Mutations in a minibinder modelled against a Clostridiaceae DUF3870 domain-containing protein

Target sequence: MGVIELYKNQVFLTGYAKLPEGITARELYGVVALAMTVDKCTGEILDVEPTLSTYLGRTFVKELLVGEKISDLNQLEMKVKKHYFGSAKKAILTTIKMCHKNFSKINGKLV

Starting binder sequence: NNSEDADQEFLNSVHFQMSIIAAEITRRTIRRWRRLSAAGRRALLRRVYREVYRRIRRLARGFPDASEYGILAAAALTYMRVRNALEASQ

This is the structural model for those sequences.
């Protein structure tokens, strides 16, 4: 398996969102962030790391997004809205929009 | 917005250093993590976060336009990488 060669074509994208309504006492410290690695050529999401407080929440969000295309914002948002009902739903949607925007800037298509 | 652009510049510029910090802290703490109770692990994670935040704030000195939220995002991502690696070590 030539998995290592695939990392040469990867980009690192981040997004963050303020947590609503004074959730600052939680270990997230007032922000939700999300990082992903994406295939530069195809836009395929390869890995996702959200700063959610539970293993289940982190794993669930990763599984929703891995394999999808960061360029297809509508599909990503639809999956989150349909399947993720955690308290950080709005924050996660914001982080995904930021990653989408940043990917578009790398390709120079949305300036 | 303008603070979002500055925060993204910061995050993009330091992501390798974030990975190095996470790896160093994980390497230093993983044996103790394995031996700790749940309460001890919570205490260790609080100390890990404080160290991560301090180191990220130091990196942010080179990025005076980064907002507190950009700094907090970098710290949260770095901290979570340590936490994920420790939890996976079981």
């Amino acid at each position: 398996m030539g998995v290592i060669e695939l990392y040469k074509n990867q980009v690192f994208l981040t997004g963050y969102a303020k947590l609503p309504e004074g959730i600052t006492a939680r270990e997230l410290y007032g922000v939700v962030a999300l990082a992903m690695t994406v295939d530069k050529c195809t836009g395929e999401i390869l890995d996702v790391e959200p700063t959610l407080s539970t293993y289940l929440g982190r794993t669930f969000v990763k599984e929703l997004l891995v394999g999808e295309k960061i360029s297809d914002l509508n599909q990503l948002e639809m999956k989150v809205k349909k399947h993720y009902f955690g308290s950080a739903k709005k924050a996660i949607l914001t982080t995904i929009k930021m990653c989408h925007k940043n990917f578009s800037k790398i390709n120079g298509k949305l300036v | 917005n303008n603070s979002e652009d500055a925060d993204q510049e910061f995050l993009n510029s330091v992501h390798f250093q974030m990975s190095i910090i996470a790896a160093e802290i994980t390497r230093r703490t993983i044996r103790r993590w394995r031996r700790l109770s749940a309460a001890g692990r919570r205490a260790l994670l609080r100390r890990v976060y404080r160290e991560v935040y301090r180191r990220i704030r130091r990196l942010a000195r080179g990025f005076p336009d980064a907002s507190e939220y950009g700094i907090l995002a970098a710290a949260a991502l770095t901290y979570m990488r340590v936490r994920n690696a420790l939890e996976a070590s079981q």

The site centres on target strands carrying F12, T14, Y16, K18, V31, A33, A35 and E49. Around them lie loop residues Y29, T51 and S53 and helical residues R58, M98, K101, N102 and K105. The 90-residue binder meets this surface mainly through helices 1 and 3. All structures and binding outcomes here come from computation, not from measurement. Each trial mutates the best design so far, called the parent, and is compared with it.

Trial 1 combines D7F and Q8E in helix 1 with L77P and M80S in helix 3. In the parent, D7 hydrogen-bonds to target Y16, and Q8 to target T14 and N102. L77 lies against the target's T14, A33, L34, A35 and T51, and M80 against its T51 and R58. The modelled interaction gets much weaker, and the variant cannot be placed reliably on the target. Proline probably disrupts helix 3, but the other mutations could contribute.

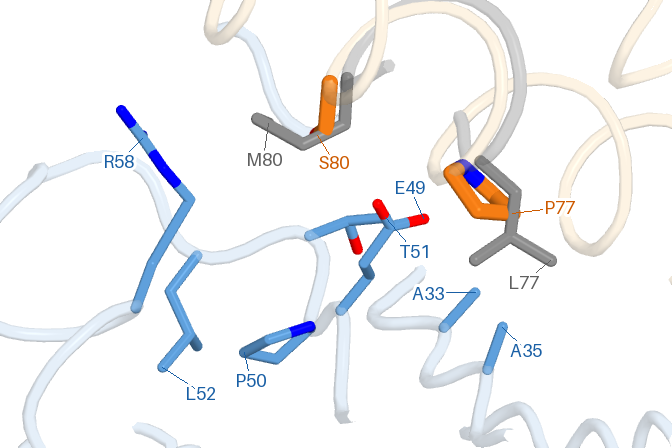
L77P and M80S, laid onto the parent's pose near target A33, A35, T51 and R58, with old side chains gray, new ones orange and target residues blue. Here and below, any dashes link polar atoms that lie close in one sampled model; only those that persist from model to model count as bonds in the text.

Trial 2 makes D5E, lengthening a helix 1 acid that forms a salt bridge with target K105. The modelled interaction is essentially unchanged, and the parent stays. E5 holds no lasting contact, which suggests that this bridge contributes little.

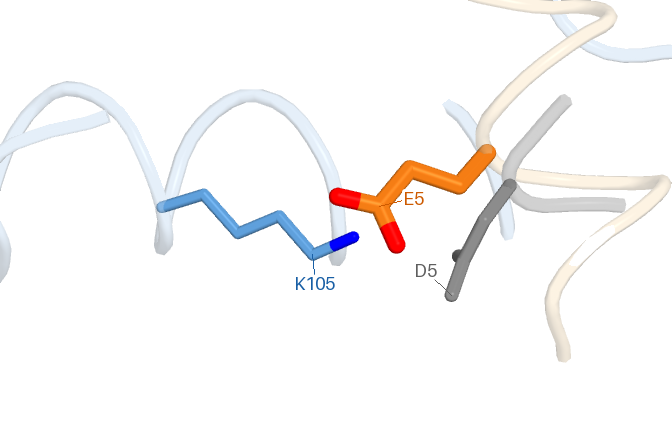
D5E beside target K105.

Trial 3 tests L77F alone, at the leucine lying over target T14, A33, L34, A35 and T51. The result is a weaker modelled interaction. Phenylalanine reaches the same residues, but binder R83 loses its hydrogen bond to the backbone of target S53. The ring may be too bulky to let helix 3 settle closely against the strands.

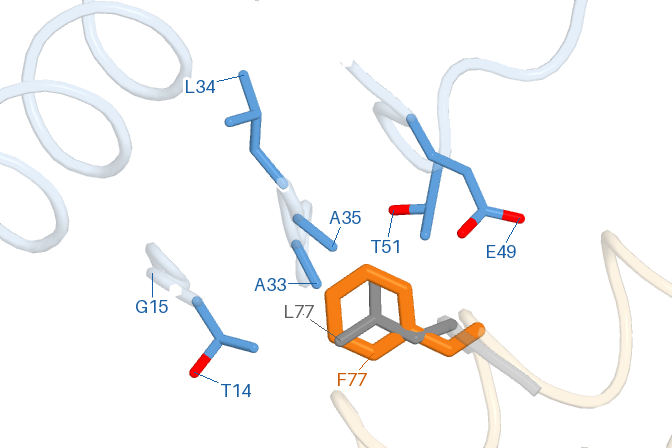
L77F with target T14, A33, L34, A35 and T51.

In trial 4, N84S shortens a helix 3 residue that hydrogen-bonds to target R58. The modelled interaction holds level, and the mutation is not kept. Serine only grazes R58, so the hydrogen bond appears dispensable.

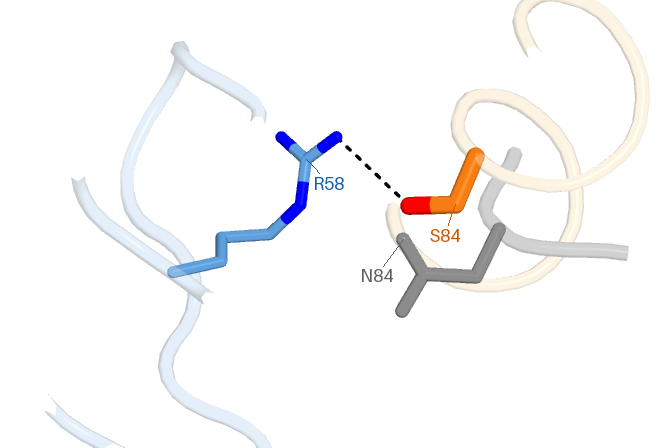
N84S next to target R58.

Trial 5 introduces Y79K, R81Y, R83M and E87S, all in helix 3. Parent Y79 brushes target E27, R81 pairs with target E49, R83 bonds to the backbone of target S53, and E87 pairs with target R58. Together they make the modelled interaction weaker. Y81 makes only light contact with target F12, A35 and E49, and the other new residues make none that lasts. Binder N84 also lets go of R58. The loss of polar contacts is a plausible cause, though this trial cannot say which matters.

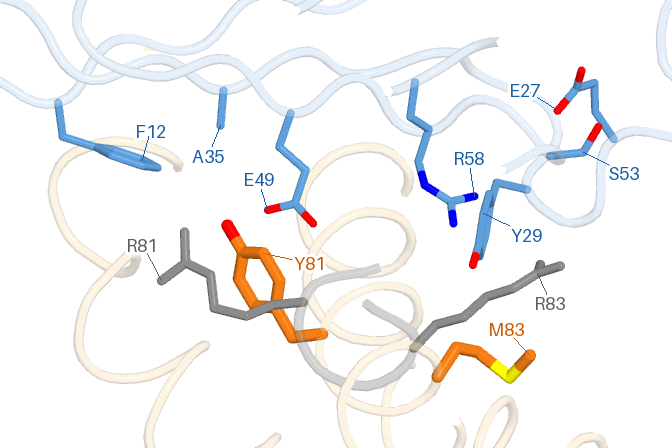
R81Y and R83M with target F12, A35, E49, S53 and R58.

Trial 6 brings together H15F, Y49A, L72V and L77V, spread over all three helices. H15 rests on target F12, Y49 on target Y29 and L72 on target V31, while L77 covers the patch around target A33 and A35. Here the modelled interaction becomes far weaker. F15, A49 and V72 keep their predecessors' partners, but V77 hardly reaches the patch, and binder R83 again loses target S53. Valine may be too short where phenylalanine seemed too large, although its effect is not isolated.

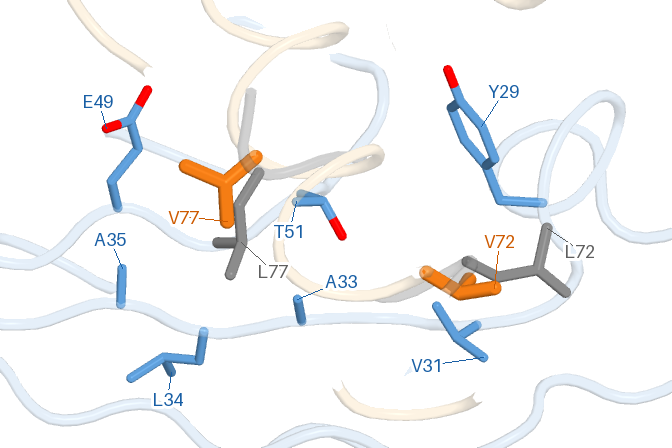
L77V and L72V with target Y29, V31, A33, A35 and T51.

Trial 7 is E87L, at the helix 3 glutamate paired with target R58. No real change appears in the modelled interaction, and the parent is retained. Leucine finds no stable partner, and binder M80 stops touching R58. Lying near the end of the helix, the salt bridge may be too exposed to water to add much.

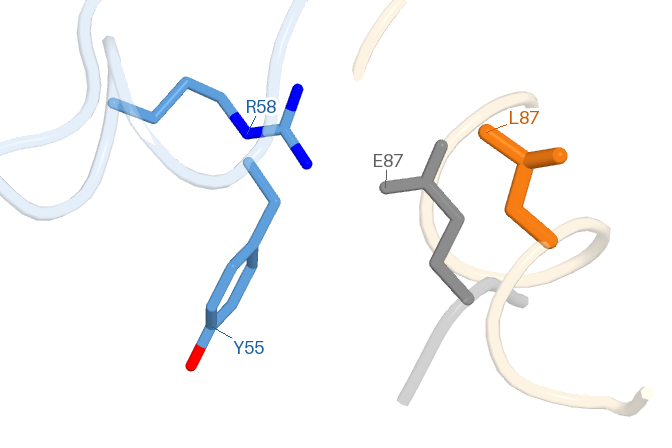
E87L near target Y55 and R58.

Trial 8 combines D5E and N12T in helix 1 with Y69L and M80T in helix 3. D5 pairs with target K105, and N12 skims target F12. Y69 lies against target Y16 and K18 and hydrogen-bonds to the latter, while M80 contacts target T51 and R58. The modelled interaction gets stronger, and this variant becomes the parent. L69 keeps Y16 and K18, without the hydrogen bond, and adds target V31. T80 touches only T51, and E5 and T12 have no persistent contacts. Smaller side chains at 69 and 80 may seat helix 3 better. D5E alone was neutral, but the credit cannot be divided among the rest.

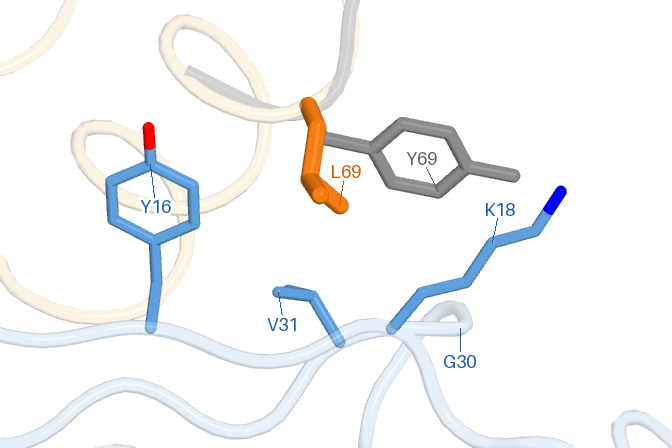
Y69L with target Y16, K18 and V31.

Trial 9 makes H15N, where the helix 1 histidine leans on target F12. The modelled interaction is stronger, so the mutation is carried forward. Asparagine still touches F12, and binder Q8 gains a hydrogen bond to the F12 backbone. Binder L77 gains target E49, while a few packing contacts elsewhere lapse. The smaller side chain may let helix 1 lie more favourably along the strand.

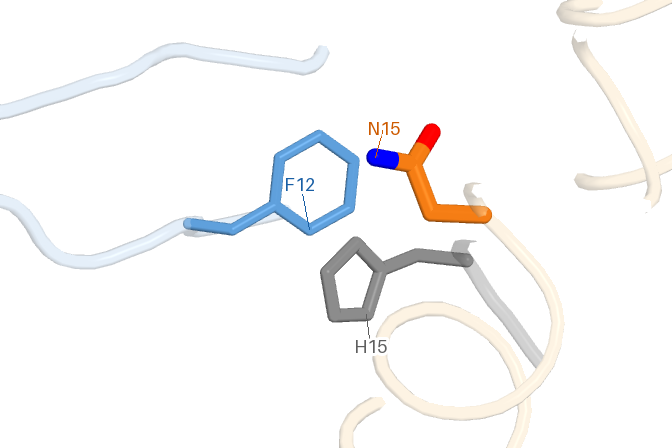
H15N against target F12.

Trial 10 tests E5F. In the current parent, E5 does lie against target K105 and forms a salt bridge with it. The modelled interaction stays about the same, and the parent stands. F5 contacts target K105 and I106, while binder Q8 loses its hydrogen bond to target N102. The added nonpolar contact may simply offset the polar losses.

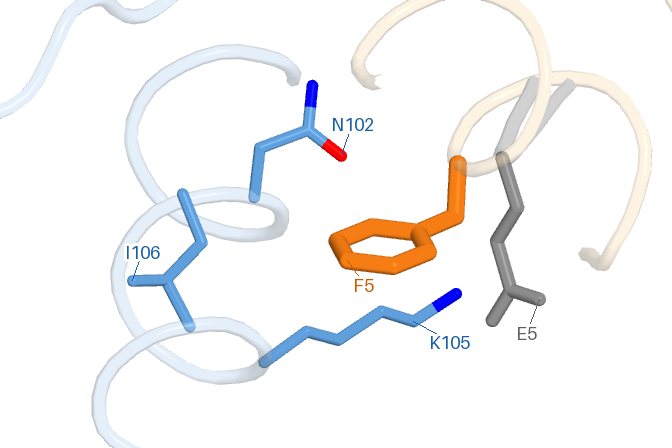
E5F with target N102, K105 and I106.

In trial 11, E87A removes the acid paired with target R58. This leaves the modelled interaction much as it was, and the mutation is not adopted. Alanine makes no lasting contact, though binder T80 now reaches R58. As with leucine, the salt bridge seems optional.

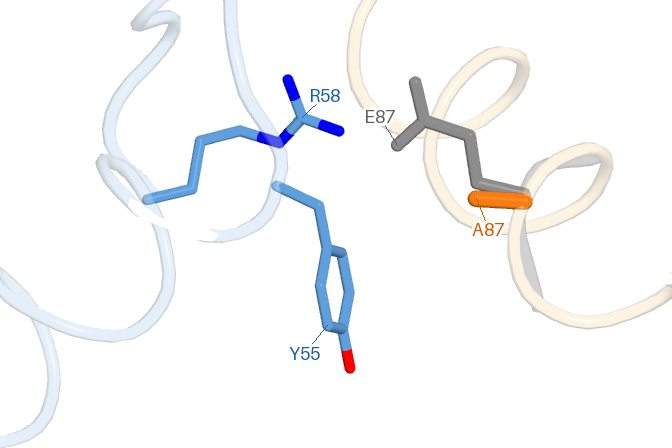
E87A near target Y55 and R58.

Trial 12, E5D, restores the starting residue in place of the glutamate that pairs with target K105. The modelled interaction is neither clearly stronger nor weaker, so E5 remains. Aspartate keeps the salt bridge without the packing, and the length of the acid appears unimportant.

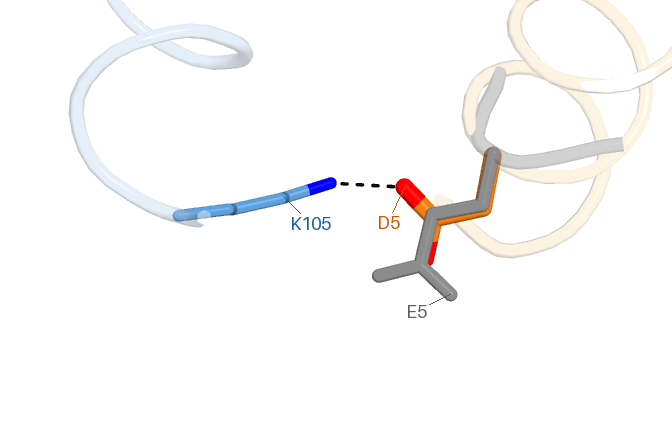
E5D beside target K105.

Trial 13 applies E5A, D7S, Y49R and A76I. In the parent these residues contact target K105, Y16, Y29 and T51, respectively. A weaker modelled interaction follows. A5 loses K105, S7 no longer hydrogen-bonds to Y16, and binder Q8 loses the backbone of target F12. R49 and I76 both lie against target L28 and Y29, with I76 still on T51. Because position 5 has been tolerant, the lost bond at 7 or extra bulk at 76 are likelier causes, but neither is tested alone.

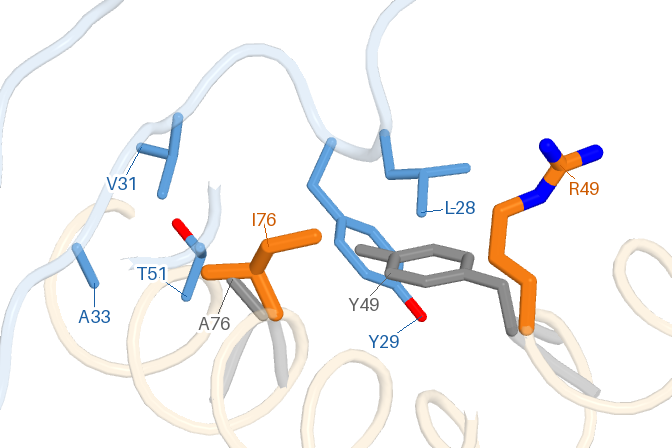
A76I and Y49R with target L28, Y29 and T51.

Trial 14 groups Q8R, L11Q, A76I and R83F. Q8 hydrogen-bonds to target F12, T14 and N102, and L11 rests on target T14. A76 sits on target T51, and R83 bonds to the backbone of target S53. The modelled interaction weakens sharply. R8 touches N102 but keeps none of the glutamine's hydrogen bonds. Q11 bonds to T14, I76 adds target V31, and F83 lies against target R58. Losing Q8 is a plausible cause, since its amide can both donate and accept hydrogen bonds, though the other mutations may share responsibility.

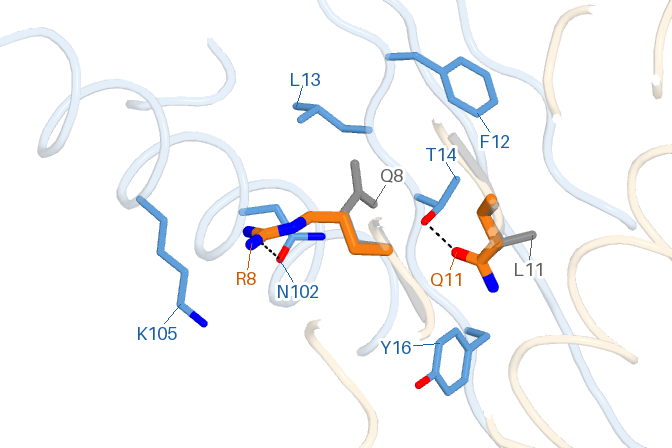
Q8R and L11Q with target F12, T14 and N102.

Trial 15 makes L11I, L69I, L72G and T80D. L11 contacts target T14, L69 target Y16 and K18, L72 target V31, and T80 target T51. With these four, the modelled interaction is much weaker. I11 and D80 keep their partners, I69 trades K18 for V31, and G72 scarcely meets V31. Glycine removes nonpolar packing and tends to destabilise helices, and D80 brings a negative charge toward target E49. Either could contribute.

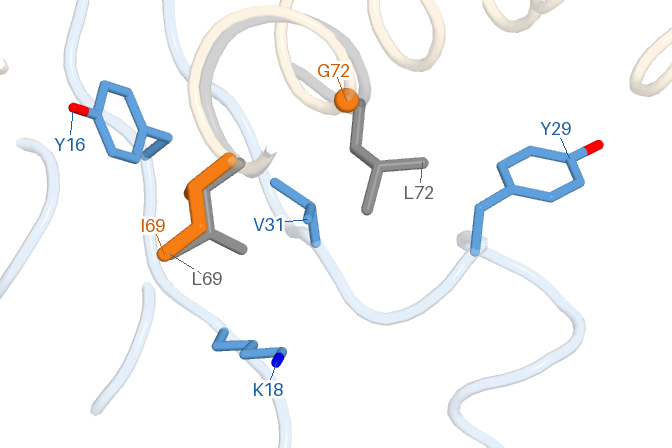
L69I and L72G with target Y16, K18 and V31.

Trial 16 isolates R81Y, at the arginine that lies against target E49 and forms a salt bridge with it. The modelled interaction gets far weaker. Tyrosine still touches E49 but cannot balance its charge. Binder Q8 also loses the backbone of target F12, and binder L11 moves from target T14 to Y16. The charge pair probably helps position the whole binder, and its loss may also account for trial 5.

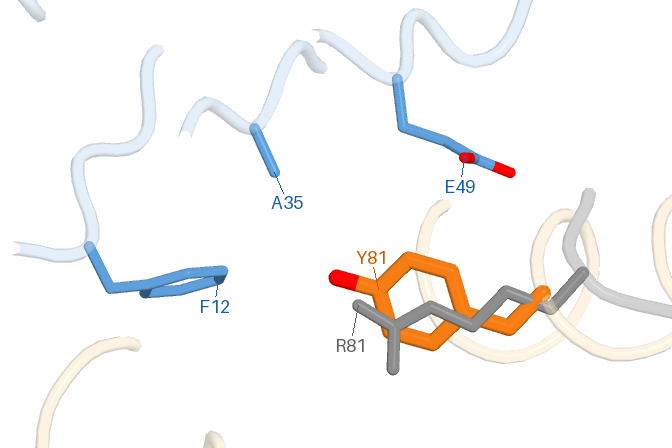
R81Y with target F12, A35 and E49.

Trial 17 isolates R83M. The arginine hydrogen-bonds to the backbone of target S53 but sits near the like-charged target R58. Little changes in the modelled interaction, and the parent is kept. Methionine only brushes target L52, S53 and R58. Relief of repulsion may balance the lost hydrogen bond, and losing that bond alone is unlikely to explain trials 3 and 6.

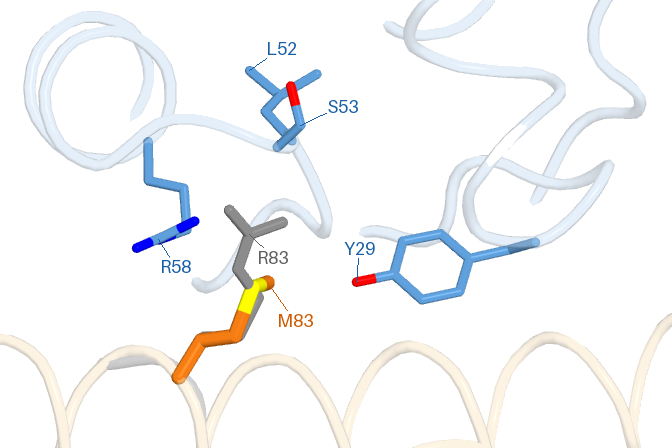
R83M with target L52, S53 and R58.

The best design overall is that of trial 9, carrying D5E, N12T, H15N, Y69L and M80T. Its interface is confidently predicted, and its modelled interaction is much stronger than that of the starting binder.

Final binder sequence: NNSEEADQEFLTSVNFQMSIIAAEITRRTIRRWRRLSAAGRRALLRRVYREVYRRIRRLARGFPDASELGILAAAALTYTRVRNALEASQ

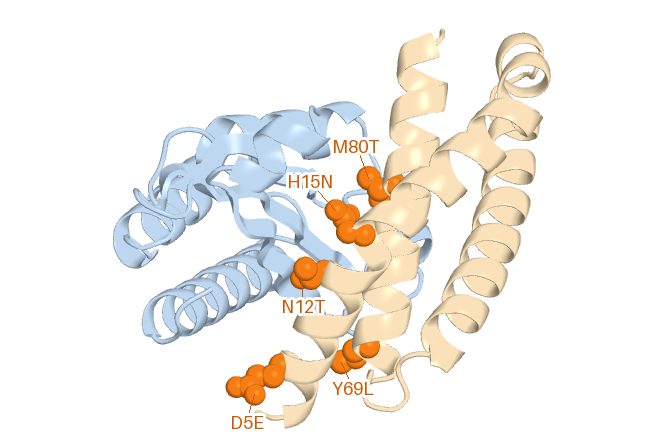
The final complex, with the target pale blue, the binder pale orange and side chains that differ from the start as orange spheres.

Against this target, the predictions favour a close-fitting nonpolar face with selected polar anchors. Single mutations support arginine at binder position 81 facing target E49, leucine at 77 over target A33, A35 and T51, and asparagine at 15 beside target F12. Grouped mutations point less firmly to Q8 bonding with target F12, T14 and N102, and to D7 bonding with target Y16. They likewise suggest leucines at binder positions 11, 69 and 72, on target T14, Y16 and V31, with a small alanine at 76 and threonine at 80 against target T51. Binder positions 5, 83, 84 and 87, around target K105 and R58, tolerate the single substitutions tried. The predictions disfavour aromatic replacements at 77 and 81 and, more tentatively, isoleucine at 76, valine at 77, and proline or glycine in the binding face of helix 3.